# Mutations in a minibinder against RelE

The target was the addiction module toxin RelE from the Patescibacteria group.

Target sequence: MKVILTKHAEEKLKRKDIKKFKITKRKLRKFLENPRSRSKTKYGNFAVVDQIDQEHDVRIIYDIIEVGIKVITFHIARKQRYK

Starting binder sequence: DLRRRFEAETDPEKKIRIIEELLELIERALEAGADQETIDRLAAEAFRMVRKLGEQSRDRAERAKEPFYAIVSSAPPGQRAIAERAFDKAKAAQ

Structure prediction before any mutation:
Amino acid sequence: MKVILTKHAEEKLKRKDIKKFKITKRKLRKFLENPRSRSKTKYGNFAVVDQIDQEHDVRIIYDIIEVGIKVITFHIARKQRYK
Amino acid sequence: DLRRRFEAETDPEKKIRIIEELLELIERALEAGADQETIDRLAAEAFRMVRKLGEQSRDRAERAKEPFYAIVSSAPPGQRAIAERAFDKAKAAQ
């Protein structure tokens, strides 16, 4: 399965606040191949959520296209945890 | 000011880049917990820019709009409803 990134997603991977999580295109593909959670958004995109480390999750927004999967954007958020 | 830069710009490809800057601002504002009024205003501006670009090039306006709902859908759980309401309202106002 081919995974491509939009220009927006590629530029986001290069942001300093994102690079520290060491997320690569290869890692995004692995999340998409074996998702912990998969859903369809209100607007017809697909979303995958998975754990990137003990404190953070990633939510990946993508479309299915003829040649494979197009990752449009993603978001890294802290997990909500009690002490 | 992104609005002033957009109004002064004549090249449709450069206008797309200005719209992308606004989308990045919206994304960061959502991540920072911005309120409904702030996101409403930014979303309205984003759709206004797309509409004006569409007067020059329908194809480019459609391309510029492609990431809008993905960015809304990527919002943190508490902010997603805010983003959805803002973008749905702004679209309906066109």
């Amino acid at each position: 399965m081919k995974v491509i990134l939009t220009k927006h997603a590629e530029e986001k991977l290069k942001r300093k606040d994102i690079k520290k999580f060491k997320i690569t295109k290869r890692k995004l593909r692995k999340f998409l191949e074996n998702p912990r959670s998969r859903s369809k958004t209100k607007y017809g995109n697909f979303a995958v959520v998975d754990q990137i480390d003990q404190e953070h999750d990633v939510r990946i927004i993508y479309d299915i296209i003829e040649v494979g999967i197009k990752v449009i954007t993603f978001h890294i958020a802290r997990k909500q945890r009690y002490k | 000011d992104l609005r002033r830069r957009f109004e002064a710009e004549t090249d449709p490809e450069k206008k797309i880049r200005i719209i992308e800057e606004l989308l990045e601002l919206i994304e960061r504002a959502l991540e920072a917990g911005a309120d409904q009024e702030t996101i409403d205003r930014l979303a309205a501006e984003a759709f206004r820019m797309v509409r004006k670009l569409g007067e020059q090039s329908r194809d480019r306006a459609e391309r510029a709009k492609e990431p809008f709902y993905a960015i809304v859908s990527s919002a943190p759980p508490g902010q997603r409803a805010i983003a959805e309401r803002a973008f749905d309202k702004a679209k309906a106002a066109q």

All structures, and whether each change helped or hurt binding, were computed predictions that no measurement confirmed.

## Round 1: Glu27Arg+Glu84Ala

Glu27Arg+Glu84Ala was predicted to leave the complex about as stable as with the starting design, which remained the template. In binder helix 2, Glu27 had hydrogen-bonded to target His8 and Thr73 and formed a salt bridge with Lys12. Arg27 instead lay against target His75 and hydrogen-bonded to it. In helix 5, Ala84 still touched target Tyr43 but no longer Lys42. The binder shifted, and its new contacts may have offset the losses.

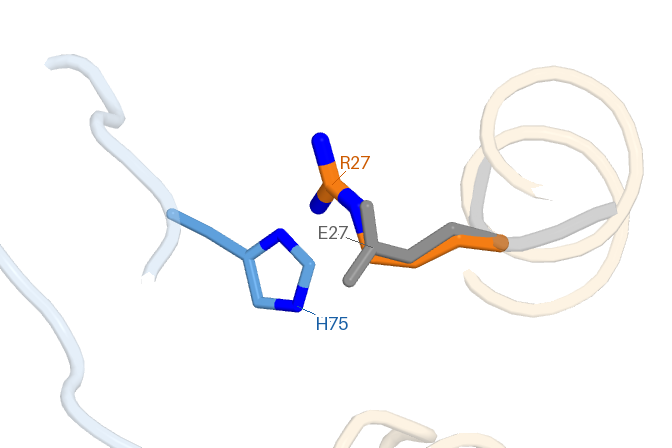
Glu27Arg near target His75, with the old binder laid onto the new pose, the old side chain gray, the new one orange and the target blue. Each close-up shows one of several predicted models, with close polar atoms joined by dashes; the text counts only contacts that most of the models share.

## Round 2: Arg80Lys

Arg80Lys was predicted to destabilize the complex. Arg80, in binder helix 5, had sat close to another positive side chain, target Arg59. Lysine preserved that charge while giving up the broad guanidinium group. The variant could not be placed reliably on the target, so the cause of the loss remained unclear.

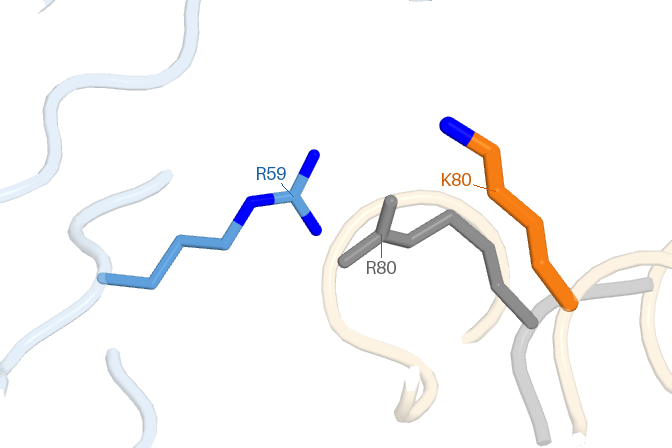
Arg80Lys beside target Arg59.

## Round 3: Glu31Asp+Ala70Met

Together, Glu31Asp+Ala70Met destabilized the complex in the prediction. Binder Glu31 in helix 2 had rested on target His75, and Ala70 in helix 4 on Ile61 and Ile72 of the target's strands. No dependable binding mode emerged. Methionine may have been too large for a spot that suited a methyl group, although its effect was not isolated.

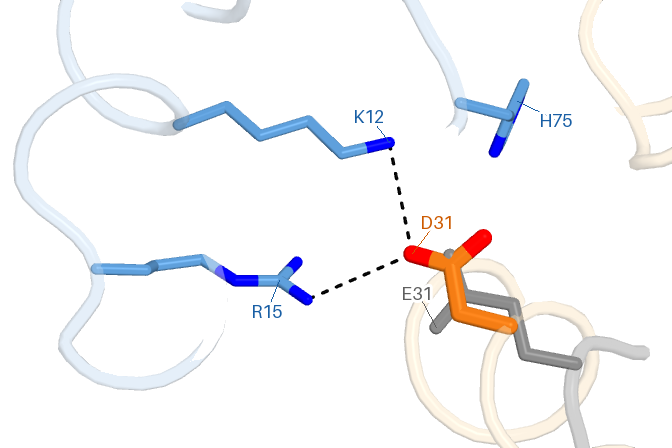
Glu31Asp with target Lys12, Arg15 and His75.

## Round 4: Glu27Lys+Asp88Glu

The pair Glu27Lys+Asp88Glu was predicted to destabilize the complex, and the binder's position became uncertain. Lysine reversed the charge that had paired with target Lys12, plausibly causing repulsion. In binder helix 5, the longer glutamate might also have disturbed Asp88's salt bridge to target Lys42 and hydrogen bond to Tyr43.

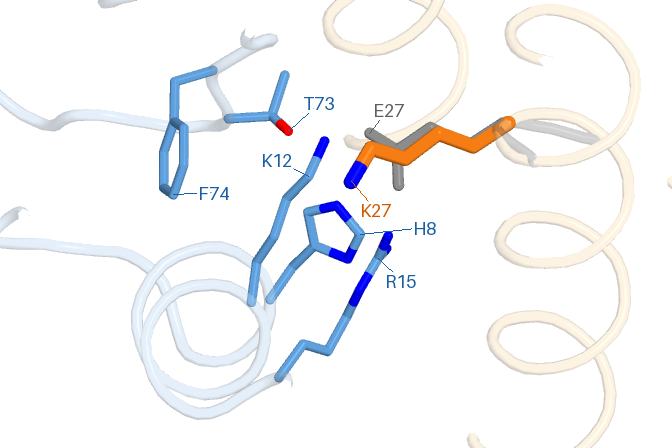
Glu27Lys laid onto the template's pose, with target His8, Lys12, Arg15, Thr73 and Phe74.

## Round 5: Glu27Asn+Val72Met

With Glu27Asn+Val72Met, the modelled complex was destabilized. Neutral asparagine could not replace Glu27's salt bridge to target Lys12, and methionine added length where Val72 of binder helix 4 had met target Tyr43. Either could have mattered, but the variant's placement was too uncertain to tell.

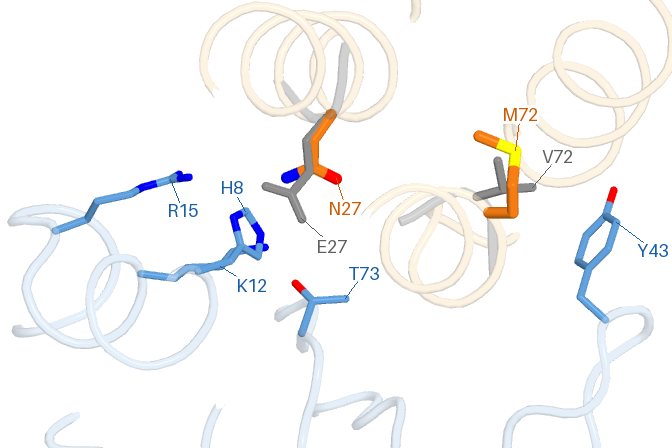
Glu27Asn+Val72Met laid onto the template's pose, with target His8, Lys12, Arg15, Tyr43 and Thr73.

## Round 6: Ser73Asp+Arg80Thr

Ser73Asp+Arg80Thr was expected to destabilize the complex, and gave no trustworthy arrangement. Ser73 of binder helix 4 had nestled against target Thr41 and Ile61, with its backbone hydrogen-bonded to Arg59. Putting a carboxylate against Ile61 may have cost more than any relief from removing binder Arg80's positive charge near target Arg59.

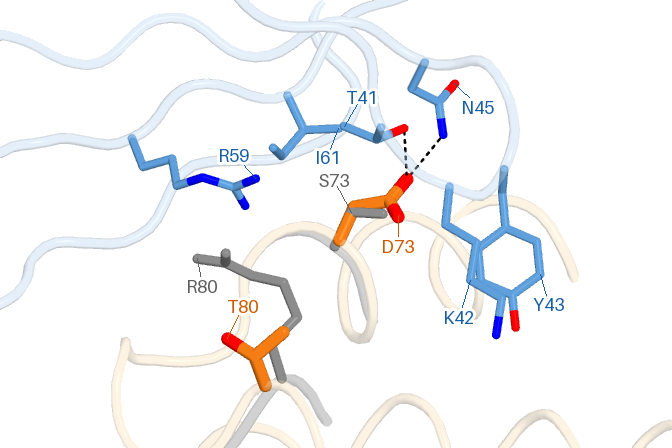
Ser73Asp+Arg80Thr with target Thr41, Lys42, Tyr43, Asn45, Arg59 and Ile61.

## Round 7: Arg28Phe

The single mutation Arg28Phe was predicted to destabilize the complex. Arg28, in binder helix 2, had been near the similarly charged target Arg15. Phenylalanine removed that apparent repulsion, yet the binder no longer had a well-defined position. The contacts did not explain this, though a hydrophobic ring may have been ill suited to such charged surroundings.

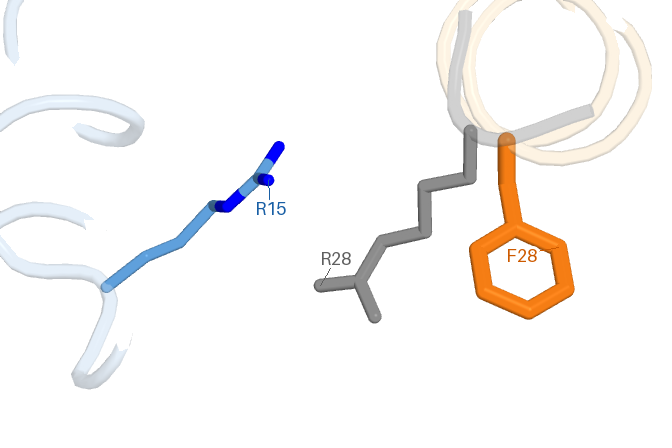
Arg28Phe beside target Arg15.

## Round 8: Glu27Asp+Glu66Arg

Glu27Asp+Glu66Arg was predicted to stabilize the complex and became the template. The shorter Asp27 lost the hydrogen bond to target Thr73 but kept the Lys12 salt bridge and the hydrogen bond to His8, against which it now also packed. In binder helix 4, the charge reversal at position 66 exchanged a salt bridge with target Lys70 for one with Asp63. Binder Leu23 also came to rest on target His8, and binder Arg28 on Arg15. Both mutated residues had oppositely charged partners, but their contributions could not be separated.

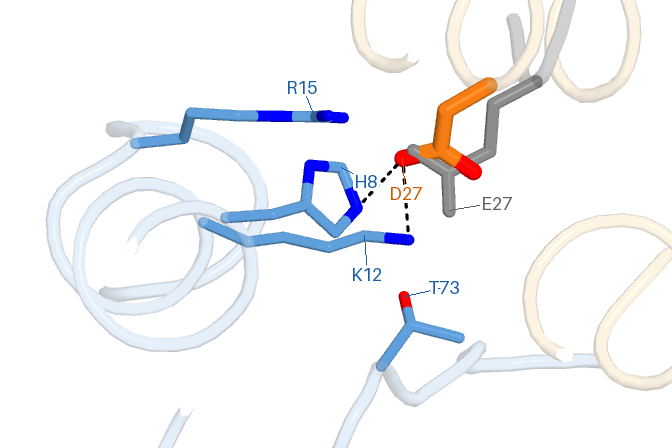
Glu27Asp with target His8, Lys12, Arg15 and Thr73.

## Round 9: Ser74Met+Pro76Ser

On the new template, Ser74Met+Pro76Ser destabilized the computed complex. Ser74 of binder helix 4 had only grazed target Arg59, Ile61, Thr73 and His75, while Pro76 in the following loop had leaned on His75. No reliable fit was found for the variant. Methionine may have crowded the target's strands, or serine may have loosened a loop that proline held in shape.

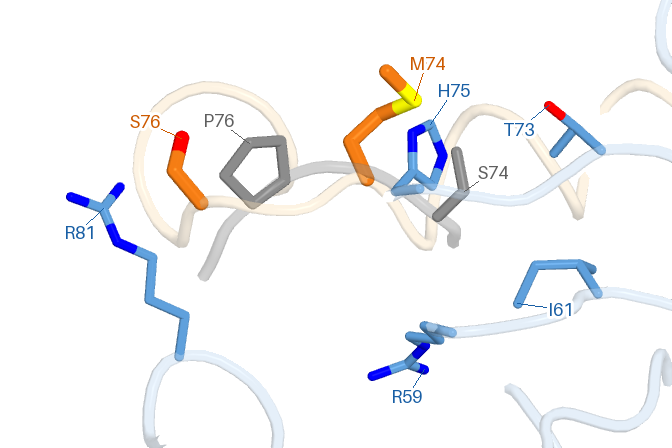
Ser74Met+Pro76Ser with target Arg59, Ile61, Thr73, His75 and Arg81.

## Round 10: Glu31Asp+Pro67Thr

Glu31Asp+Pro67Thr was predicted to stabilize the complex greatly, and both mutations were carried forward. In the template, Glu31 had formed salt bridges with target Lys12 and Arg15 but sat near the acidic Asp17. Asp31 instead hydrogen-bonded to target His75 and lay against it. Pro67 had scarcely reached target Ile72, whereas Thr67 packed against both Ile72 and His8, and removing proline may also have steadied binder helix 4.

Elsewhere, binder Glu24 gained contact with target Arg15, and binder Phe87 with Tyr43, while Leu23 and Asp27 stopped packing against target His8. Glu31Asp had also appeared in round 3, so its partner mutation or the template apparently mattered.

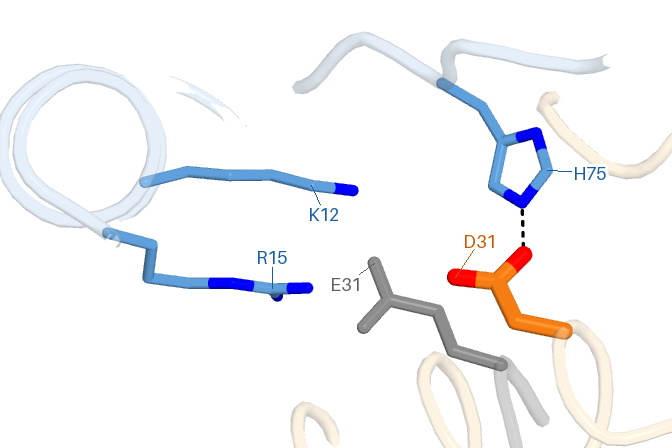
Glu31Asp alongside target Lys12, Arg15 and His75.

## Round 11: Arg66Pro+Pro76Ala

A large destabilization was predicted for Arg66Pro+Pro76Ala. Pro66 lost the salt bridge to target Asp63 and, lacking a backbone amide hydrogen, may have distorted binder helix 4. Ala76 gave up the loop's contact with target His75 and only brushed Ala77. Either loss could have contributed.

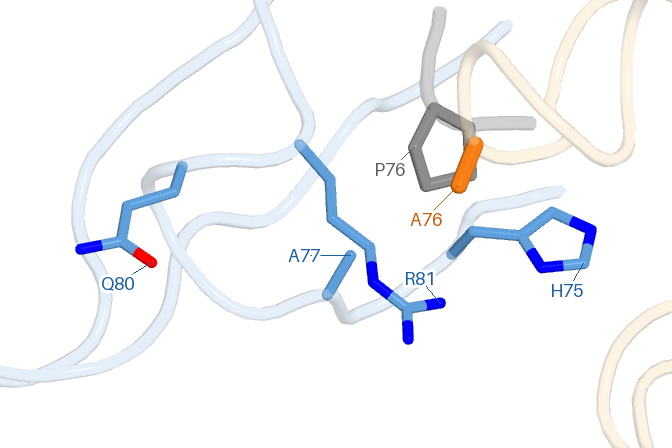
Pro76Ala with target His75, Ala77, Gln80 and Arg81.

## Round 12: Phe87Val

Phe87Val stabilized the complex in the prediction and joined the template. In binder helix 5, valine packed against target Tyr43, as phenylalanine had. The gains lay elsewhere: binder Asp31 formed a salt bridge and a backbone hydrogen bond with target Arg81, and binder Pro77 met target Tyr82. The smaller side chain may have let the binder settle in a way that engaged the target's C-terminal end.

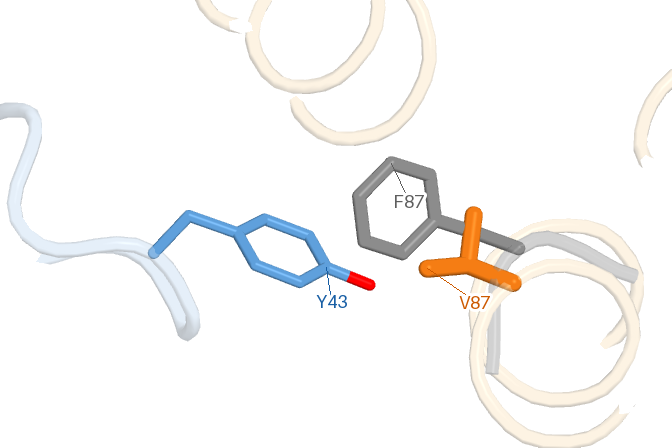
Phe87Val beside target Tyr43.

## Round 13: Ser73Asn

Ser73Asn was predicted to destabilize the complex. Asparagine kept serine's contacts and added hydrogen bonds to target Thr41, Asn45 and the backbone of Lys42. However, binder Ile71, Pro76 and Glu84 lost their packing against target His8, His75 and Tyr43, respectively. The larger side chain seemed to gain local bonds at the expense of the wider fit.

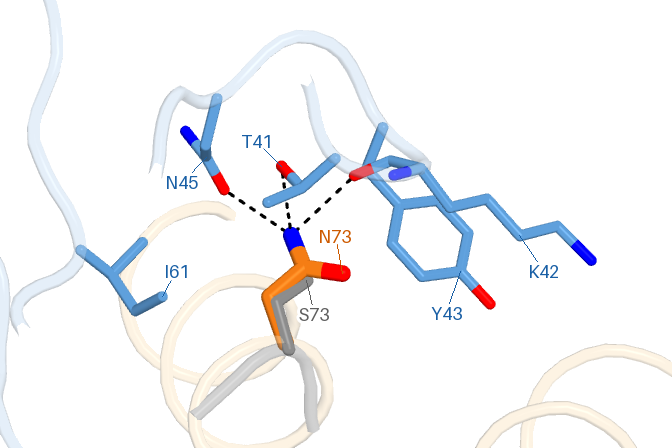
Ser73Asn with target Thr41, Lys42, Tyr43, Asn45 and Ile61.

## Round 14: Ala70Gly+Ser73Asn

Ala70Gly+Ser73Asn strongly destabilized the modelled complex. Asn73 bonded as in round 13, but Gly70 lacked the methyl group that had rested on target Ile61 and Ile72. Binder Asp31 also lost its packing against target His75 and its backbone hydrogen bond to Arg81. The drop exceeded that for Ser73Asn alone, suggesting that glycine left a gap or made helix 4 too flexible.

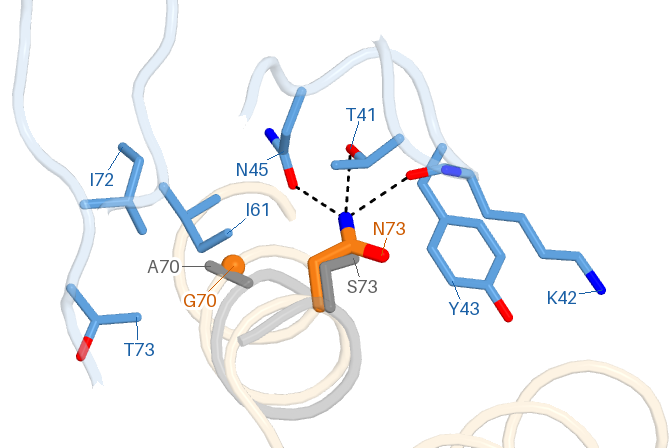
Ala70Gly+Ser73Asn with target residues including Thr41, Asn45, Ile61 and Ile72.

## Round 15: Arg63Glu+Ser73Asn

Predicted stability was essentially unchanged by Arg63Glu+Ser73Asn, and the template was kept. Asn73 made the same hydrogen bonds, while position 63 in binder helix 4 had no lasting target contact before or after. Binder Glu24 moved its packing from target Arg15 to His8, and binder Gln79 hydrogen-bonded to target Arg81, but Asp27 lost a salt bridge to target Arg15. Glu63 may have offset Asn73 indirectly, perhaps through long-range attraction to the basic target.

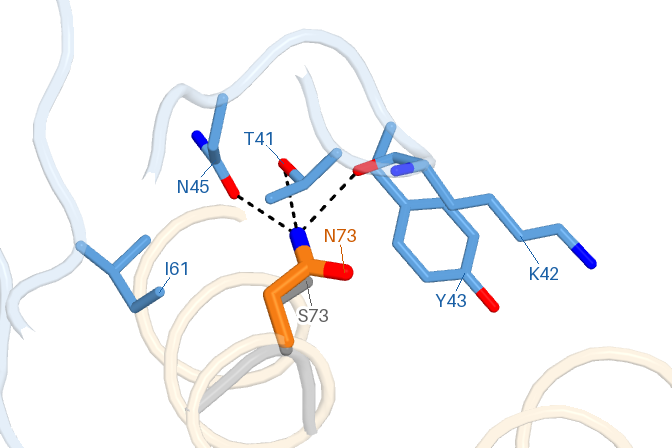
Ser73Asn among target Thr41, Lys42, Tyr43, Asn45 and Ile61.

## Round 16: Ser73Asn+Ser74Ala

Ser73Asn+Ser74Ala was predicted to destabilize the complex severely. Ala74 touched target Ile61 as serine had, while Asn73 hydrogen-bonded to Thr41 and Asn45 but not to the Lys42 backbone. Binder Asp31 gained a salt bridge to target Arg15 but lost its His75 packing and its backbone bond to Arg81. Comparison with round 13 suggested that Ser74's hydroxyl mattered, though its contacts did not show why.

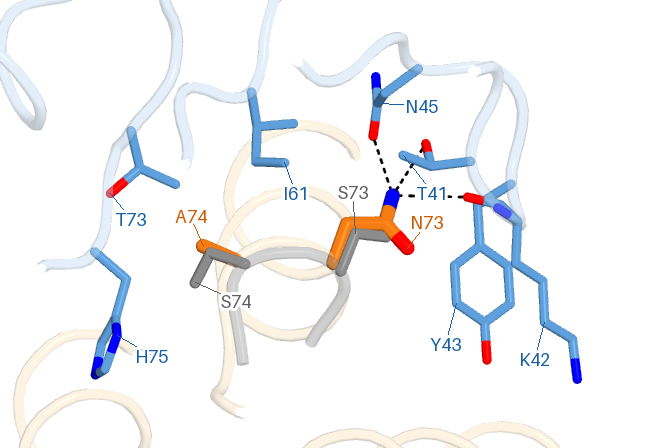
Ser73Asn+Ser74Ala with target residues including Thr41, Asn45, Ile61, Thr73 and His75.

## Round 17: Glu7Asp+Ser73Asn

For Glu7Asp+Ser73Asn, the prediction was a destabilized complex. Neither acid at position 7, in binder helix 1, made persistent contact with the target. Asn73 repeated its bonds from round 13, while binder Val72 and Glu84 stopped packing against target Tyr43, and Glu24 against Arg15. As the outcome resembled that of Ser73Asn alone, asparagine was the likelier cause.

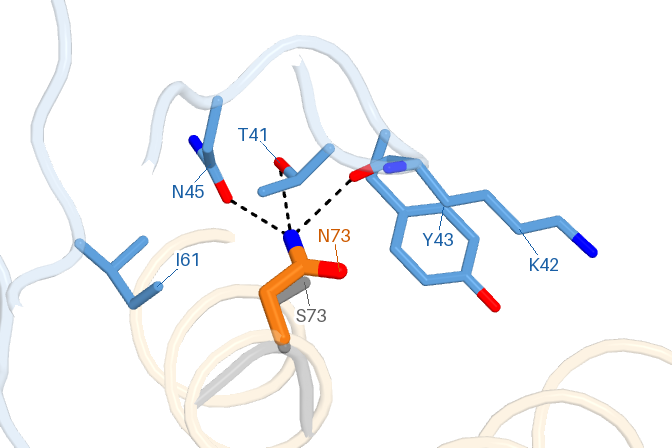
Ser73Asn near target Thr41, Lys42, Tyr43, Asn45 and Ile61.

## Final design: Glu27Asp+Glu31Asp+Glu66Arg+Pro67Thr+Phe87Val

The best design was the template from round 12, predicted to form a far more stable complex than the starting binder, with a confidently modelled interface.

Final binder sequence: DLRRRFEAETDPEKKIRIIEELLELIDRALDAGADQETIDRLAAEAFRMVRKLGEQSRDRAERAKRTFYAIVSSAPPGQRAIAERAVDKAKAAQ

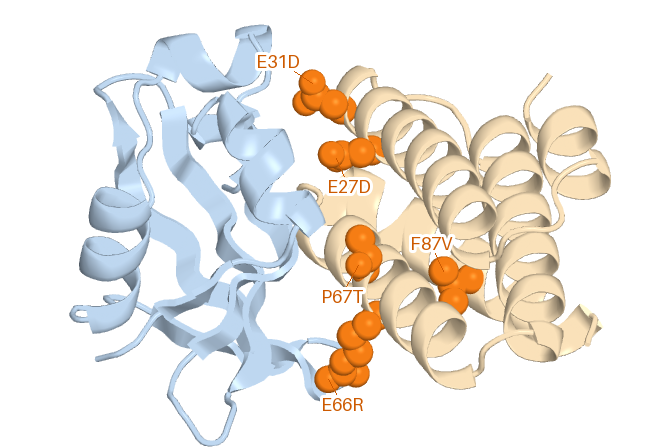
The whole final complex, with the target pale blue, the binder pale orange and the side chains that differ from the start as orange spheres.

## What the predictions favored against RelE

Along binder helix 2, the predictions favored short acidic side chains: Asp27 facing target Lys12 and Arg15, and Asp31 facing His75 and Arg81. In helix 4 they favored a positive Arg66 opposite target Asp63, and Thr67 against His8. These mutations arrived in pairs, so none earned individual credit.

Against the target's strands, small binder residues were preferred: Ala70 on Ile61 and Ile72, Ser73 on Thr41 and Ile61, and Ser74 on Ile61. Binder Pro76 covered target His75, Arg81 and Tyr82. Binder Tyr69, Val72, Glu84 and Val87 surrounded target Tyr43, with compact valine favored over phenylalanine at 87, while Asp88 paired with target Lys42.

The predictions argued against methionine or glycine at binder position 70, larger residues at 73, replacing Ser74 or Pro76, and proline at 66, although most of this evidence came from paired mutations. No variant lacking the acid at 27 improved predicted stability, nor did any that replaced Arg28 or Arg80, despite their positive neighbours. Added hydrogen bonds were not favored when they came with lost packing elsewhere.